# Mutating a minibinder against an ArsC family regulator

The target is an ArsC family transcriptional regulator from Gammaproteobacteria.

Target sequence: MLTVYGIANCDTIKKTKKWLESNSIDFTFHDYKKLGCDAALAAQFVNQFPPDKLINKRGTTWRKLSEEEQQNLDPKSALALIQRETSIIKRPIIHSGDQWLIGYDEGALARLNNP

Starting binder sequence: SAPPPGTPAGRRQERREREERREERKAARTLRAVQRIVGLLDRMEALMKQGRKRAAERVARELARNLERAVRQGLITPAVMAAYLKTARRILAQ

The two are predicted to dock like this:
Amino acid sequence: MLTVYGIANCDTIKKTKKWLESNSIDFTFHDYKKLGCDAALAAQFVNQFPPDKLINKRGTTWRKLSEEEQQNLDPKSALALIQRETSIIKRPIIHSGDQWLIGYDEGALARLNNP
Amino acid sequence: SAPPPGTPAGRRQERREREERREERKAARTLRAVQRIVGLLDRMEALMKQGRKRAAERVARELARNLERAVRQGLITPAVMAAYLKTARRILAQ
């Protein structure tokens, strides 16, 4: 089963869904606005992606962090941060079986479906 | 409303349920591994605040062993282990 994690009104999420639908790939969408990101899910993300891949440093949520928080970003602080501020998680995250992807990449999506 | 056990539909439902439980157990193992790793980092930080650097270094060696084990078990990636080790080095440099 393939799960897409993100926010429904995000352009990258819309693009991801459209690609999967156009390829007749079934998926579940985990909307952070509805379901959040609990400790178990956050642990999976942090264990798959180092902070520089996981955390969106280009938005207002990142800019609101203190200078110390920005400079000391690490897996421990990312674990707490993404549970509290799901908007800071890079989108999409995609999970299928034992494989994880982050960001929109049609080549990676194609390889995931056809390993 | 569940299909009767032993039928083709019942076997498909049981397979889905087994897969779901397997994923839940994997998620639980992942969470426990992260909690252990974070706990070791917290202990290192506390020891450094007390001026106990040699004790913090011993905990850092335990952290490294736990990270290596977690990589071998497929619970974390090598890139994530490297990020945790960078954090540990930063703590010891305080």
């Amino acid at each position: 089963m393939l799960t897409v994690y993100g926010i429904a009104n995000c352009d990258t999420i819309k693009k991801t869904k459209k690609w999967l639908e156009s390829n007749s790939i079934d998926f579940t969408f985990h909307d952070y606005k509805k379901l959040g990101c609990d400790a178990a899910l956050a642990a999976q993300f942090v264990n798959q992606f180092p902070p520089d891949k996981l955390i969106n440093k280009r938005g207002t949520t990142w800019r609101k962090l203190s200078e110390e928080e920005q400079q000391n970003l690490d897996p421990k602080s990312a674990l707490a941060l993404i549970q509290r501020e799901t908007s800071i998680i890079k989108r999409p995250i995609i999970h299928s079986g034992d494989q994880w992807l982050i960001g929109y990449d049609e080549g990676a999506l194609a390889r995931l479906n056809n390993p | 409303s569940a299909p009767p056990p032993g039928t083709p539909a019942g076997r498909r439902q049981e397979r889905r349920e087994r897969e779901e439980r397997r994923e839940e157990r994997k998620a639980a193992r992942t969470l426990r591994a992260v909690q252990r790793i974070v706990g070791l980092l917290d202990r290192m930080e506390a020891l450094m605040k007390q001026g106990r650097k040699r004790a913090a270094e011993r905990v850092a060696r335990e952290l490294a062993r736990n990270l290596e084990r977690a990589v071998r078990q497929g619970l974390i990636t090598p890139a994530v282990m490297a990020a945790y080790l960078k954090t540990a080095r930063r703590i010891l440099a305080q």

Every structure and binding outcome here is a computed prediction, and none has been measured.

## Design 1: V34L

Problem: The starting binder is the first baseline, the design to beat. Does V34L, in its helix 1, leave predicted affinity intact?

Solution: No, predicted affinity drops. Binder Val34 rests against target Ala43 and Leu79, and leucine also reaches Val46 and Asn47. Hydrogen bonds rearrange nearby: binder Thr30 and Thr77 gain them, while Leu75 loses its backbone bond to target Asn47. The extra bulk may disturb the fit.

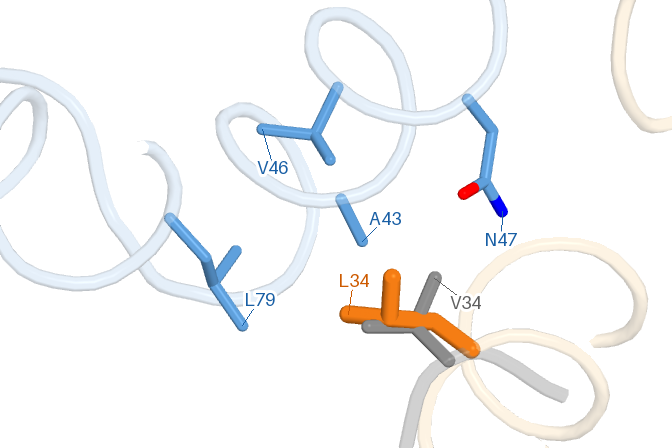
V34L beside target Ala43, Val46, Asn47 and Leu79, with the old side chain gray, the new one orange and target residues blue. These views use one predicted model apiece and draw its polar contacts as dashes; the text goes by what most predictions agree on, which may be fewer bonds.

## Design 2: L31K+L41K

Problem: Can you tell whether L31K+L41K, both in helix 1, affects binding?

Solution: It seems to: predicted binding weakens sharply. In the baseline, binder Leu31 covers target Ala39, Ala40 and Ala43, while Leu41 grazes target Lys76. The variant cannot be placed reliably. Lysine probably suits the alanine patch poorly, but neither mutation is tested alone.

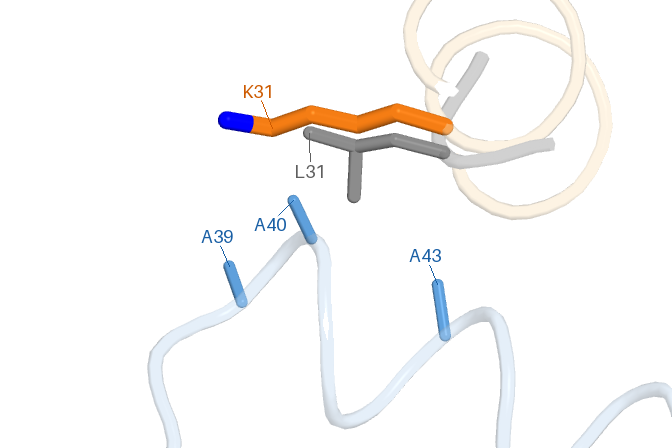
L31K laid onto the baseline pose, near target Ala39, Ala40 and Ala43.

## Design 3: T30Q+Y84R

Problem: Might T30Q+Y84R, in helices 1 and 3, be expected to bind more poorly?

Solution: Yes, much poorer binding is expected. Binder Thr30 normally meets target Ala43, Gln44 and Asn47, and Tyr84 lies against target Pro75. With long polar side chains at both positions, no convincing complex emerges. Either mutation could be responsible.

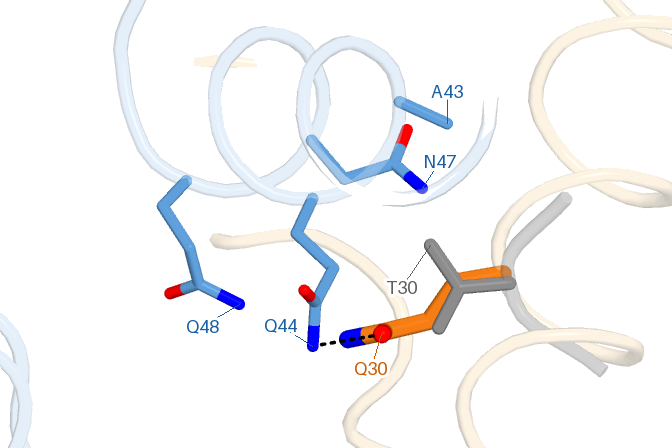
T30Q with target Ala43, Gln44, Asn47 and Gln48.

## Design 4: I76D

Problem: Would I76D, in the loop before helix 3, be a step backward for this binder?

Solution: Yes, modelled binding worsens greatly. Binder Ile76 leans on target Asn47, whereas the aspartate variant has no dependable binding mode. A charge replacing a hydrophobic side chain may unsettle this loop, whose backbone hydrogen-bonds to the target.

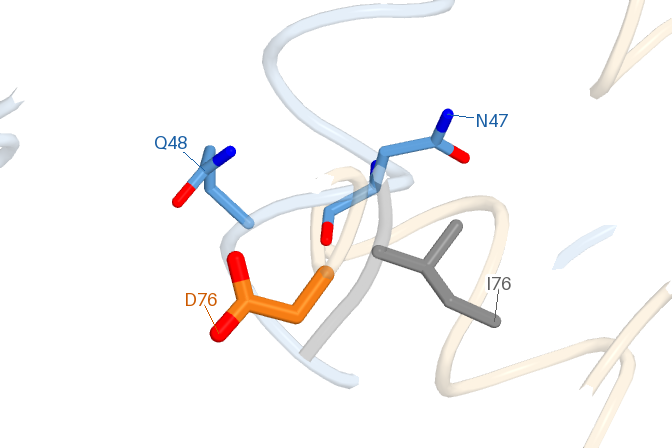
I76D laid onto the baseline pose, beside target Asn47 and Gln48.

## Design 5: L41F

Problem: Does L41F, in helix 1, preserve predicted affinity?

Solution: No, predicted affinity falls. Binder Leu41 only brushes target Lys76, and phenylalanine makes no lasting contact. So small a change in contacts does not explain the loss.

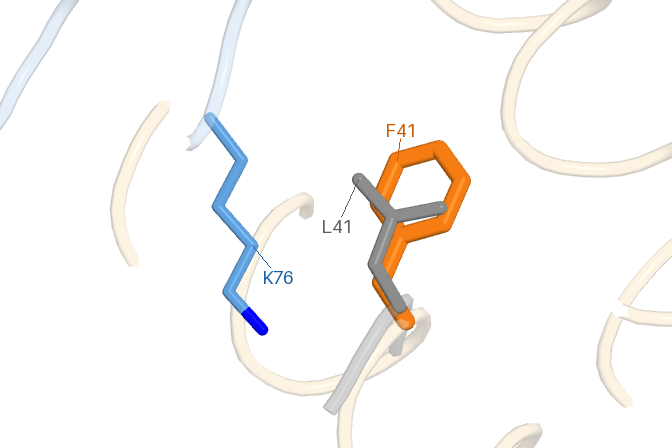
L41F with target Lys76.

## Design 6: Y84T

Problem: Does Y84T, in helix 3, affect how the binder binds?

Solution: It seems to: computed binding is far weaker. Binder Tyr84 packs against target Pro75, which threonine scarcely reaches. Aromatic rings pair well with proline, so losing the ring is the likely cause.

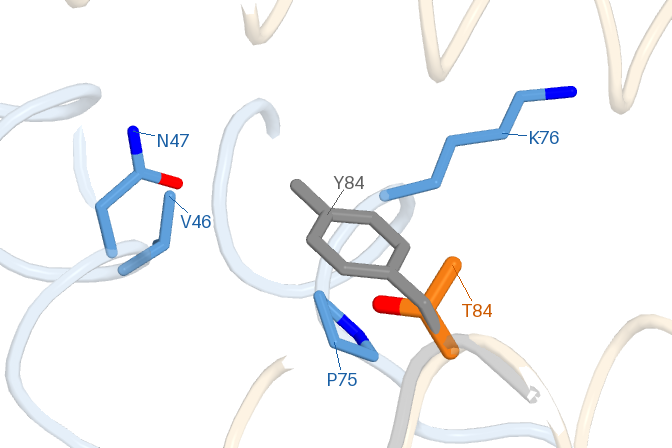
Y84T with target Val46, Asn47, Pro75 and Lys76.

## Design 7: E45Y+A83Y

Problem: Might E45Y+A83Y, in helices 1 and 3, bind more poorly?

Solution: Yes, far poorer binding is expected. Binder Glu45 forms a salt bridge with target Lys76, and Ala83 sits against target Pro75. With both replaced by tyrosine, the binder's placement becomes uncertain. Lost charge pairing, crowding or both could be at work.

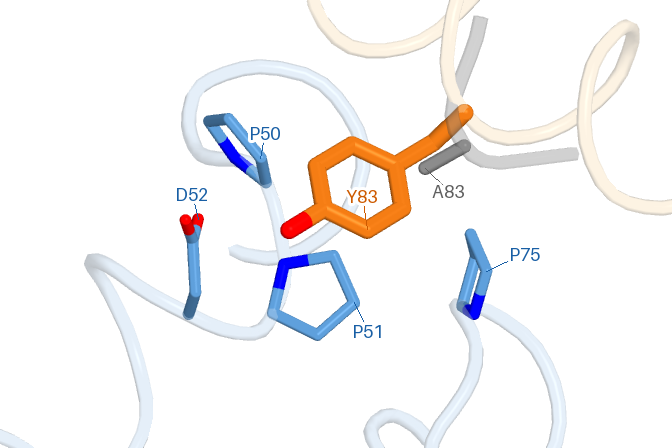
A83Y with target Pro50, Pro51, Asp52 and Pro75.

## Design 8: V34N

Problem: Would V34N, in helix 1, be a step backward?

Solution: No, it is a predicted step forward. Binder Asn34 keeps valine's contact with target Ala43, gives up Leu79 and hydrogen-bonds to Asn47. Binder Thr30 and Thr77 add hydrogen bonds to target Asn47 and Gln48 respectively, although some packing on target Ala39 and Ala43 is lost. An amide partner for target Asn47 appears to be worth the trade. V34N enters the baseline.

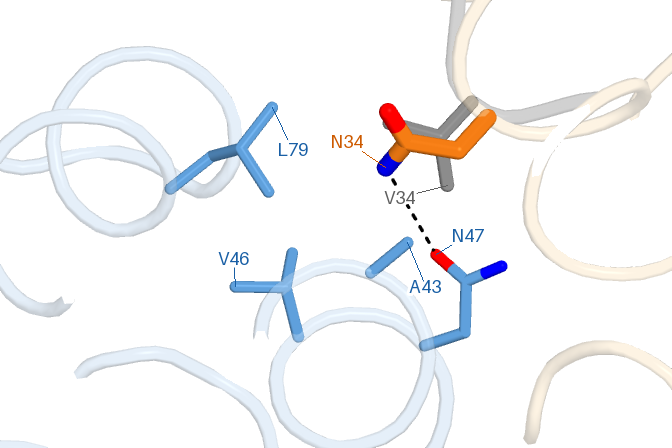
V34N with target Ala43, Val46, Asn47 and Leu79.

## Design 9: R90Y

Problem: Does R90Y, in helix 3, leave predicted affinity intact?

Solution: No, predicted affinity drops. Binder Arg90 forms a salt bridge with target Asp74, while tyrosine merely skims target Asn72. Helix 1 recovers some packing, apparently too little to replace the charge pair.

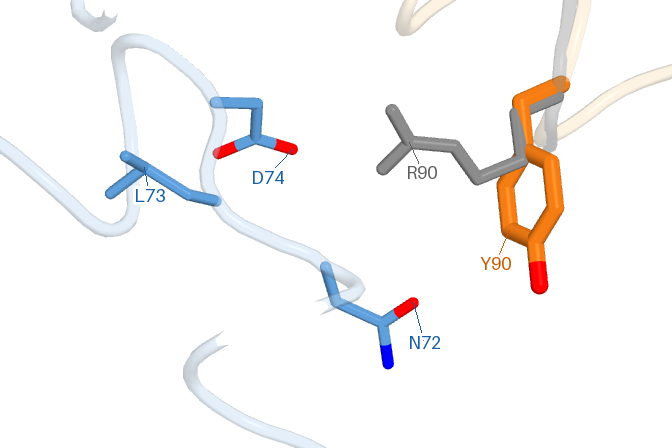
R90Y with target Asn72, Leu73 and Asp74.

## Design 10: V38D+V80Q

Problem: Can you tell whether V38D+V80Q, in helices 1 and 3, affects binding?

Solution: It seems to: predicted binding weakens greatly. Binder Val38 touches target Lys76, and Val80 nestles against the target stretch from Val46 to Pro50. The variant docks differently, with Asp38 salt-bridged to target Lys34 and Gln80 against target Leu35. The original arrangement probably depends on one or both hydrophobic valines.

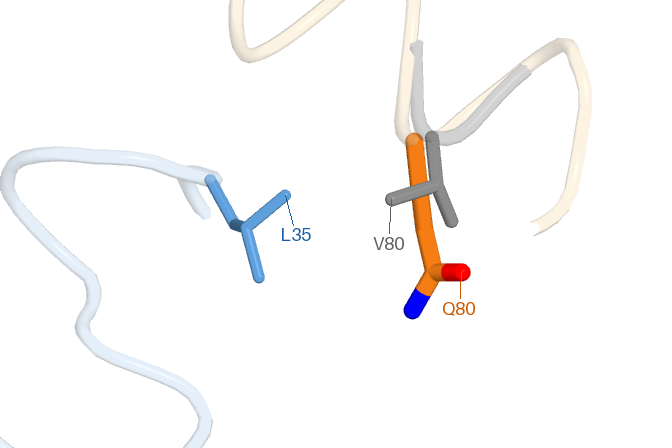
V80Q near target Leu35, with the old binder laid onto the new pose.

## Design 11: N34G

Problem: Might the N34G variant, altered in helix 1, bind more poorly?

Solution: Yes, much poorer binding is expected. Binder Asn34 touches target Ala43 and hydrogen-bonds to Asn47. Glycine, lacking a side chain, holds neither and may also loosen the helix.

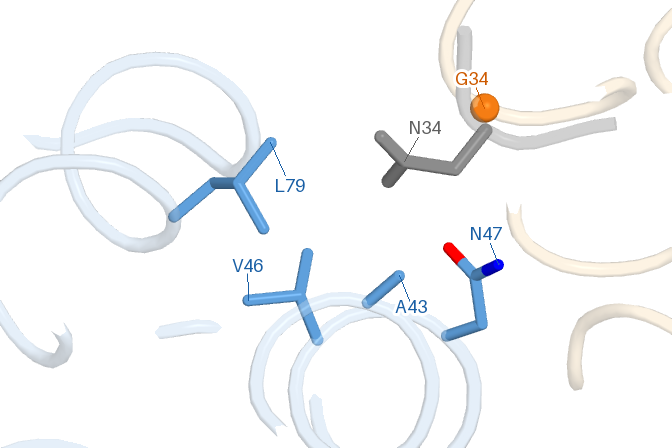
N34G with target Ala43, Val46, Asn47 and Leu79.

## Design 12: T77Y

Problem: Would T77Y, in the loop before helix 3, set the binder back?

Solution: No, the prediction is more like standing still, and the baseline stays. Tyrosine loses binder Thr77's hydrogen bond to the backbone of target Gln48 but still packs against that residue. The backbone-to-backbone bond with target Asn47 survives, which may explain the tolerance.

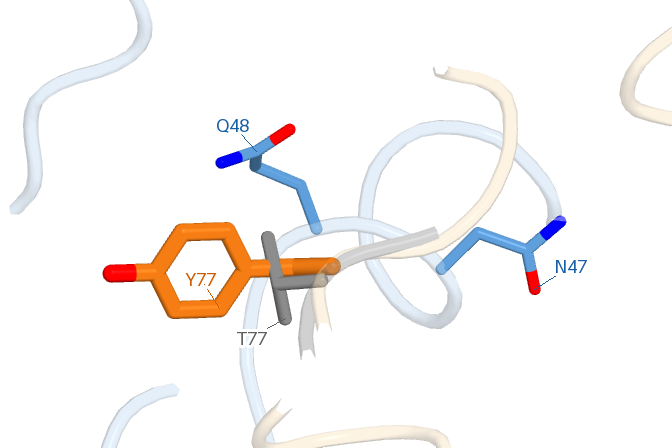
T77Y with target Asn47 and Gln48.

## Design 13: A83V

Problem: Does A83V, in helix 3, preserve predicted affinity?

Solution: No, predicted affinity falls steeply. Binder Ala83 touches target Pro75, and valine adds target Pro51. The gain in contacts does not explain the result. Perhaps a branched side chain fits this spot, or the helix, less comfortably.

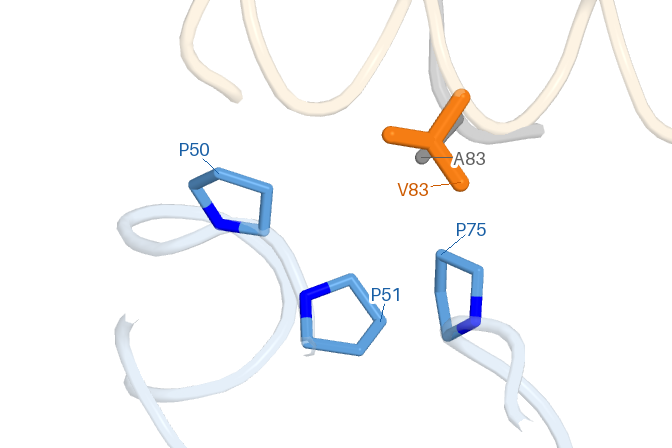
A83V with target Pro50, Pro51 and Pro75.

## Design 14: L31Y

Problem: Does L31Y, in helix 1, affect how the binder binds?

Solution: It doesn't appear to: predicted binding is similar, so leucine stays. Binder Leu31 now rests on target Ala40, and tyrosine covers Ala39 as well. These small alanines seem to leave room for a ring without rewarding it.

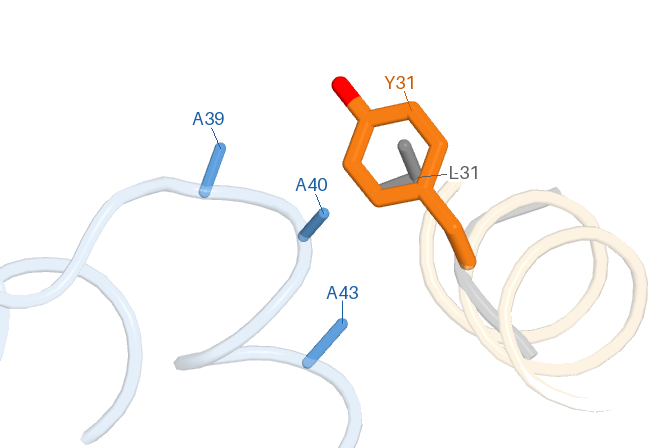
L31Y with target Ala39, Ala40 and Ala43.

## Design 15: L31M

Problem: Might L31M, at the same position, be expected to bind more poorly?

Solution: Yes, poorer binding is expected. Like tyrosine, binder Met31 extends leucine's contact from target Ala40 to Ala39, so these contacts do not explain the difference. Methionine's flexibility may make it costlier to hold in place.

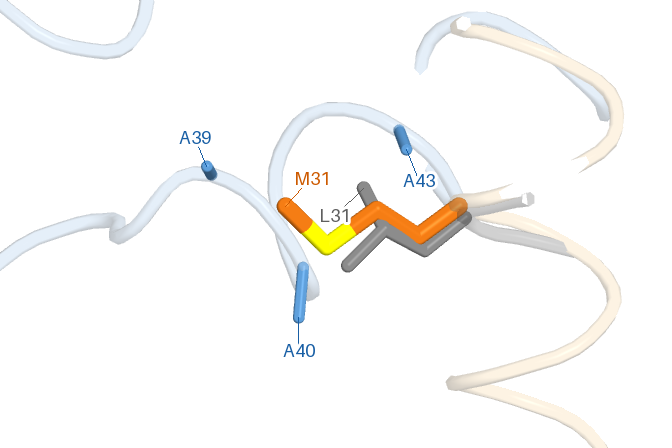
L31M with target Ala39, Ala40 and Ala43.

## Design 16: Y84F

Problem: Would Y84F, in helix 3, be a step backward?

Solution: No, modelled binding improves. Binder Phe84 lies against target Pro75 just as tyrosine does, so the contacts give no reason for the gain. Read alongside Y84T, the result suggests that the ring matters and the hydroxyl carries a cost. The baseline becomes V34N+Y84F.

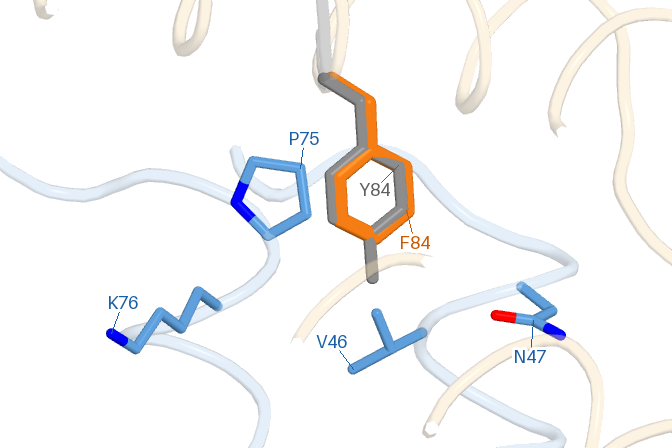
Y84F with target Val46, Asn47, Pro75 and Lys76.

## Design 17: N34L+I76M

Problem: Does N34L+I76M, in helix 1 and the loop, leave predicted affinity intact?

Solution: Yes, predicted affinity is about the same, and neither mutation is kept. In this baseline, binder Asn34 touches target Ala43 and Leu79 and hydrogen-bonds to Asn47. Leucine trades that bond for packing on target Val46 and Asn47, while Met76 keeps isoleucine's contact with target Asn47. Since leucine fares worse than valine in Design 1, methionine may be compensating, though the baseline also differs.

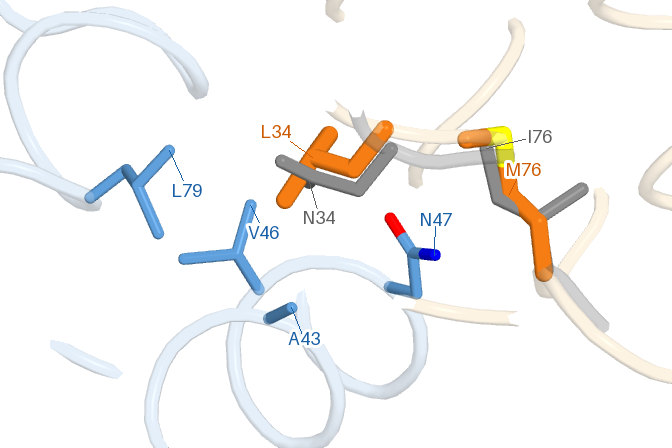
N34L+I76M with target Ala43, Val46, Asn47 and Leu79.

## Design 18: N34V

Problem: Can you tell whether N34V, in helix 1, affects binding?

Solution: It seems to: predicted binding weakens sharply. Binder Val34 still meets target Ala43 and Leu79, but target Asn47 loses its hydrogen bonds to binder Asn34 and the Thr30 backbone. Added packing by binder Thr30 and Leu31 does not compensate, which supports the reading of Design 8.

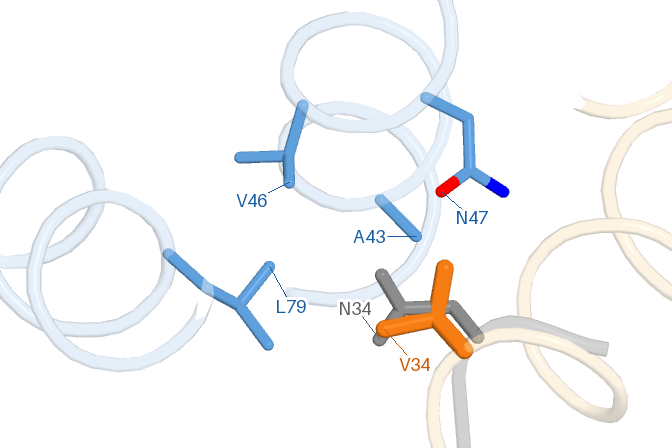
N34V with target Ala43, Val46, Asn47 and Leu79.

## Design 19: E23L+I76M

Problem: Might E23L+I76M, in helix 1 and the loop, bind more poorly?

Solution: No, it is predicted to bind better. Binder Glu23 has no stable target partner, whereas Leu23 reaches target Gly97, and Met76 maintains the contact with target Asn47. Binder Ala27 and Leu31 gain packing on target Gln44 and Ala43 respectively, while Thr30 loses its backbone bond to target Asn47. Removing a negative charge near target Asp98 may help, but neither mutation can be credited alone. Both enter the baseline.

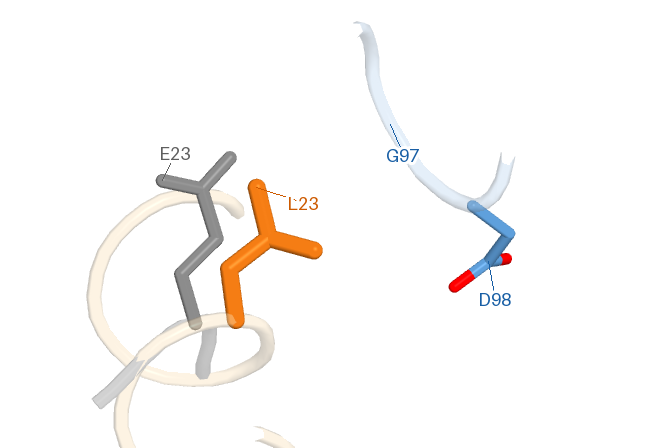
E23L with target Gly97 and Asp98.

## What this target wants from a binder

The best design is E23L+V34N+I76M+Y84F. It has a confidently modelled interface and is predicted to bind far better than the start.

Final binder sequence: SAPPPGTPAGRRQERREREERRLERKAARTLRANQRIVGLLDRMEALMKQGRKRAAERVARELARNLERAVRQGLMTPAVMAAFLKTARRILAQ

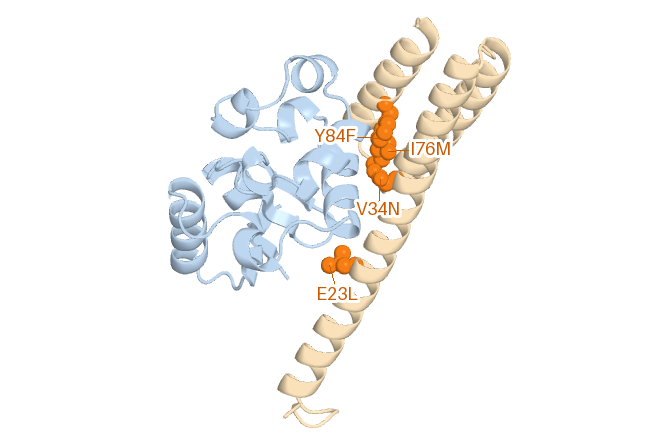
The final complex, with the target pale blue, the binder pale orange and the side chains of E23L+V34N+I76M+Y84F as orange spheres.

The predictions favor a binder built around target Asn47, with a side-chain hydrogen bond from binder Asn34 and backbone bonds from Leu75 and Thr77. Around this polar center they favor nonpolar packing: binder Leu31 or tyrosine on the target's alanine patch, methionine or isoleucine at binder position 76, and Val80 against target Val46 to Pro50. Target Pro75 is best served by a small binder Ala83 and an aromatic Phe84.

Toward the edges, the favored design pairs binder Arg90 with target Asp74, binder Asp42 and Glu45 with target Lys76, and binder Arg22 and Lys26 with target Asp98. Binder Leu23 extends the interface, though its benefit is seen only together with Met76.

In the binder, the predictions argue against glycine or valine at 34, aspartate at 76, valine at 83 and losing the ring at 84, and less strongly against Met31, Phe41 and Tyr90. Paired mutations that put charged or polar residues at packing positions also fare badly. Touching more of the target does not by itself improve predicted binding.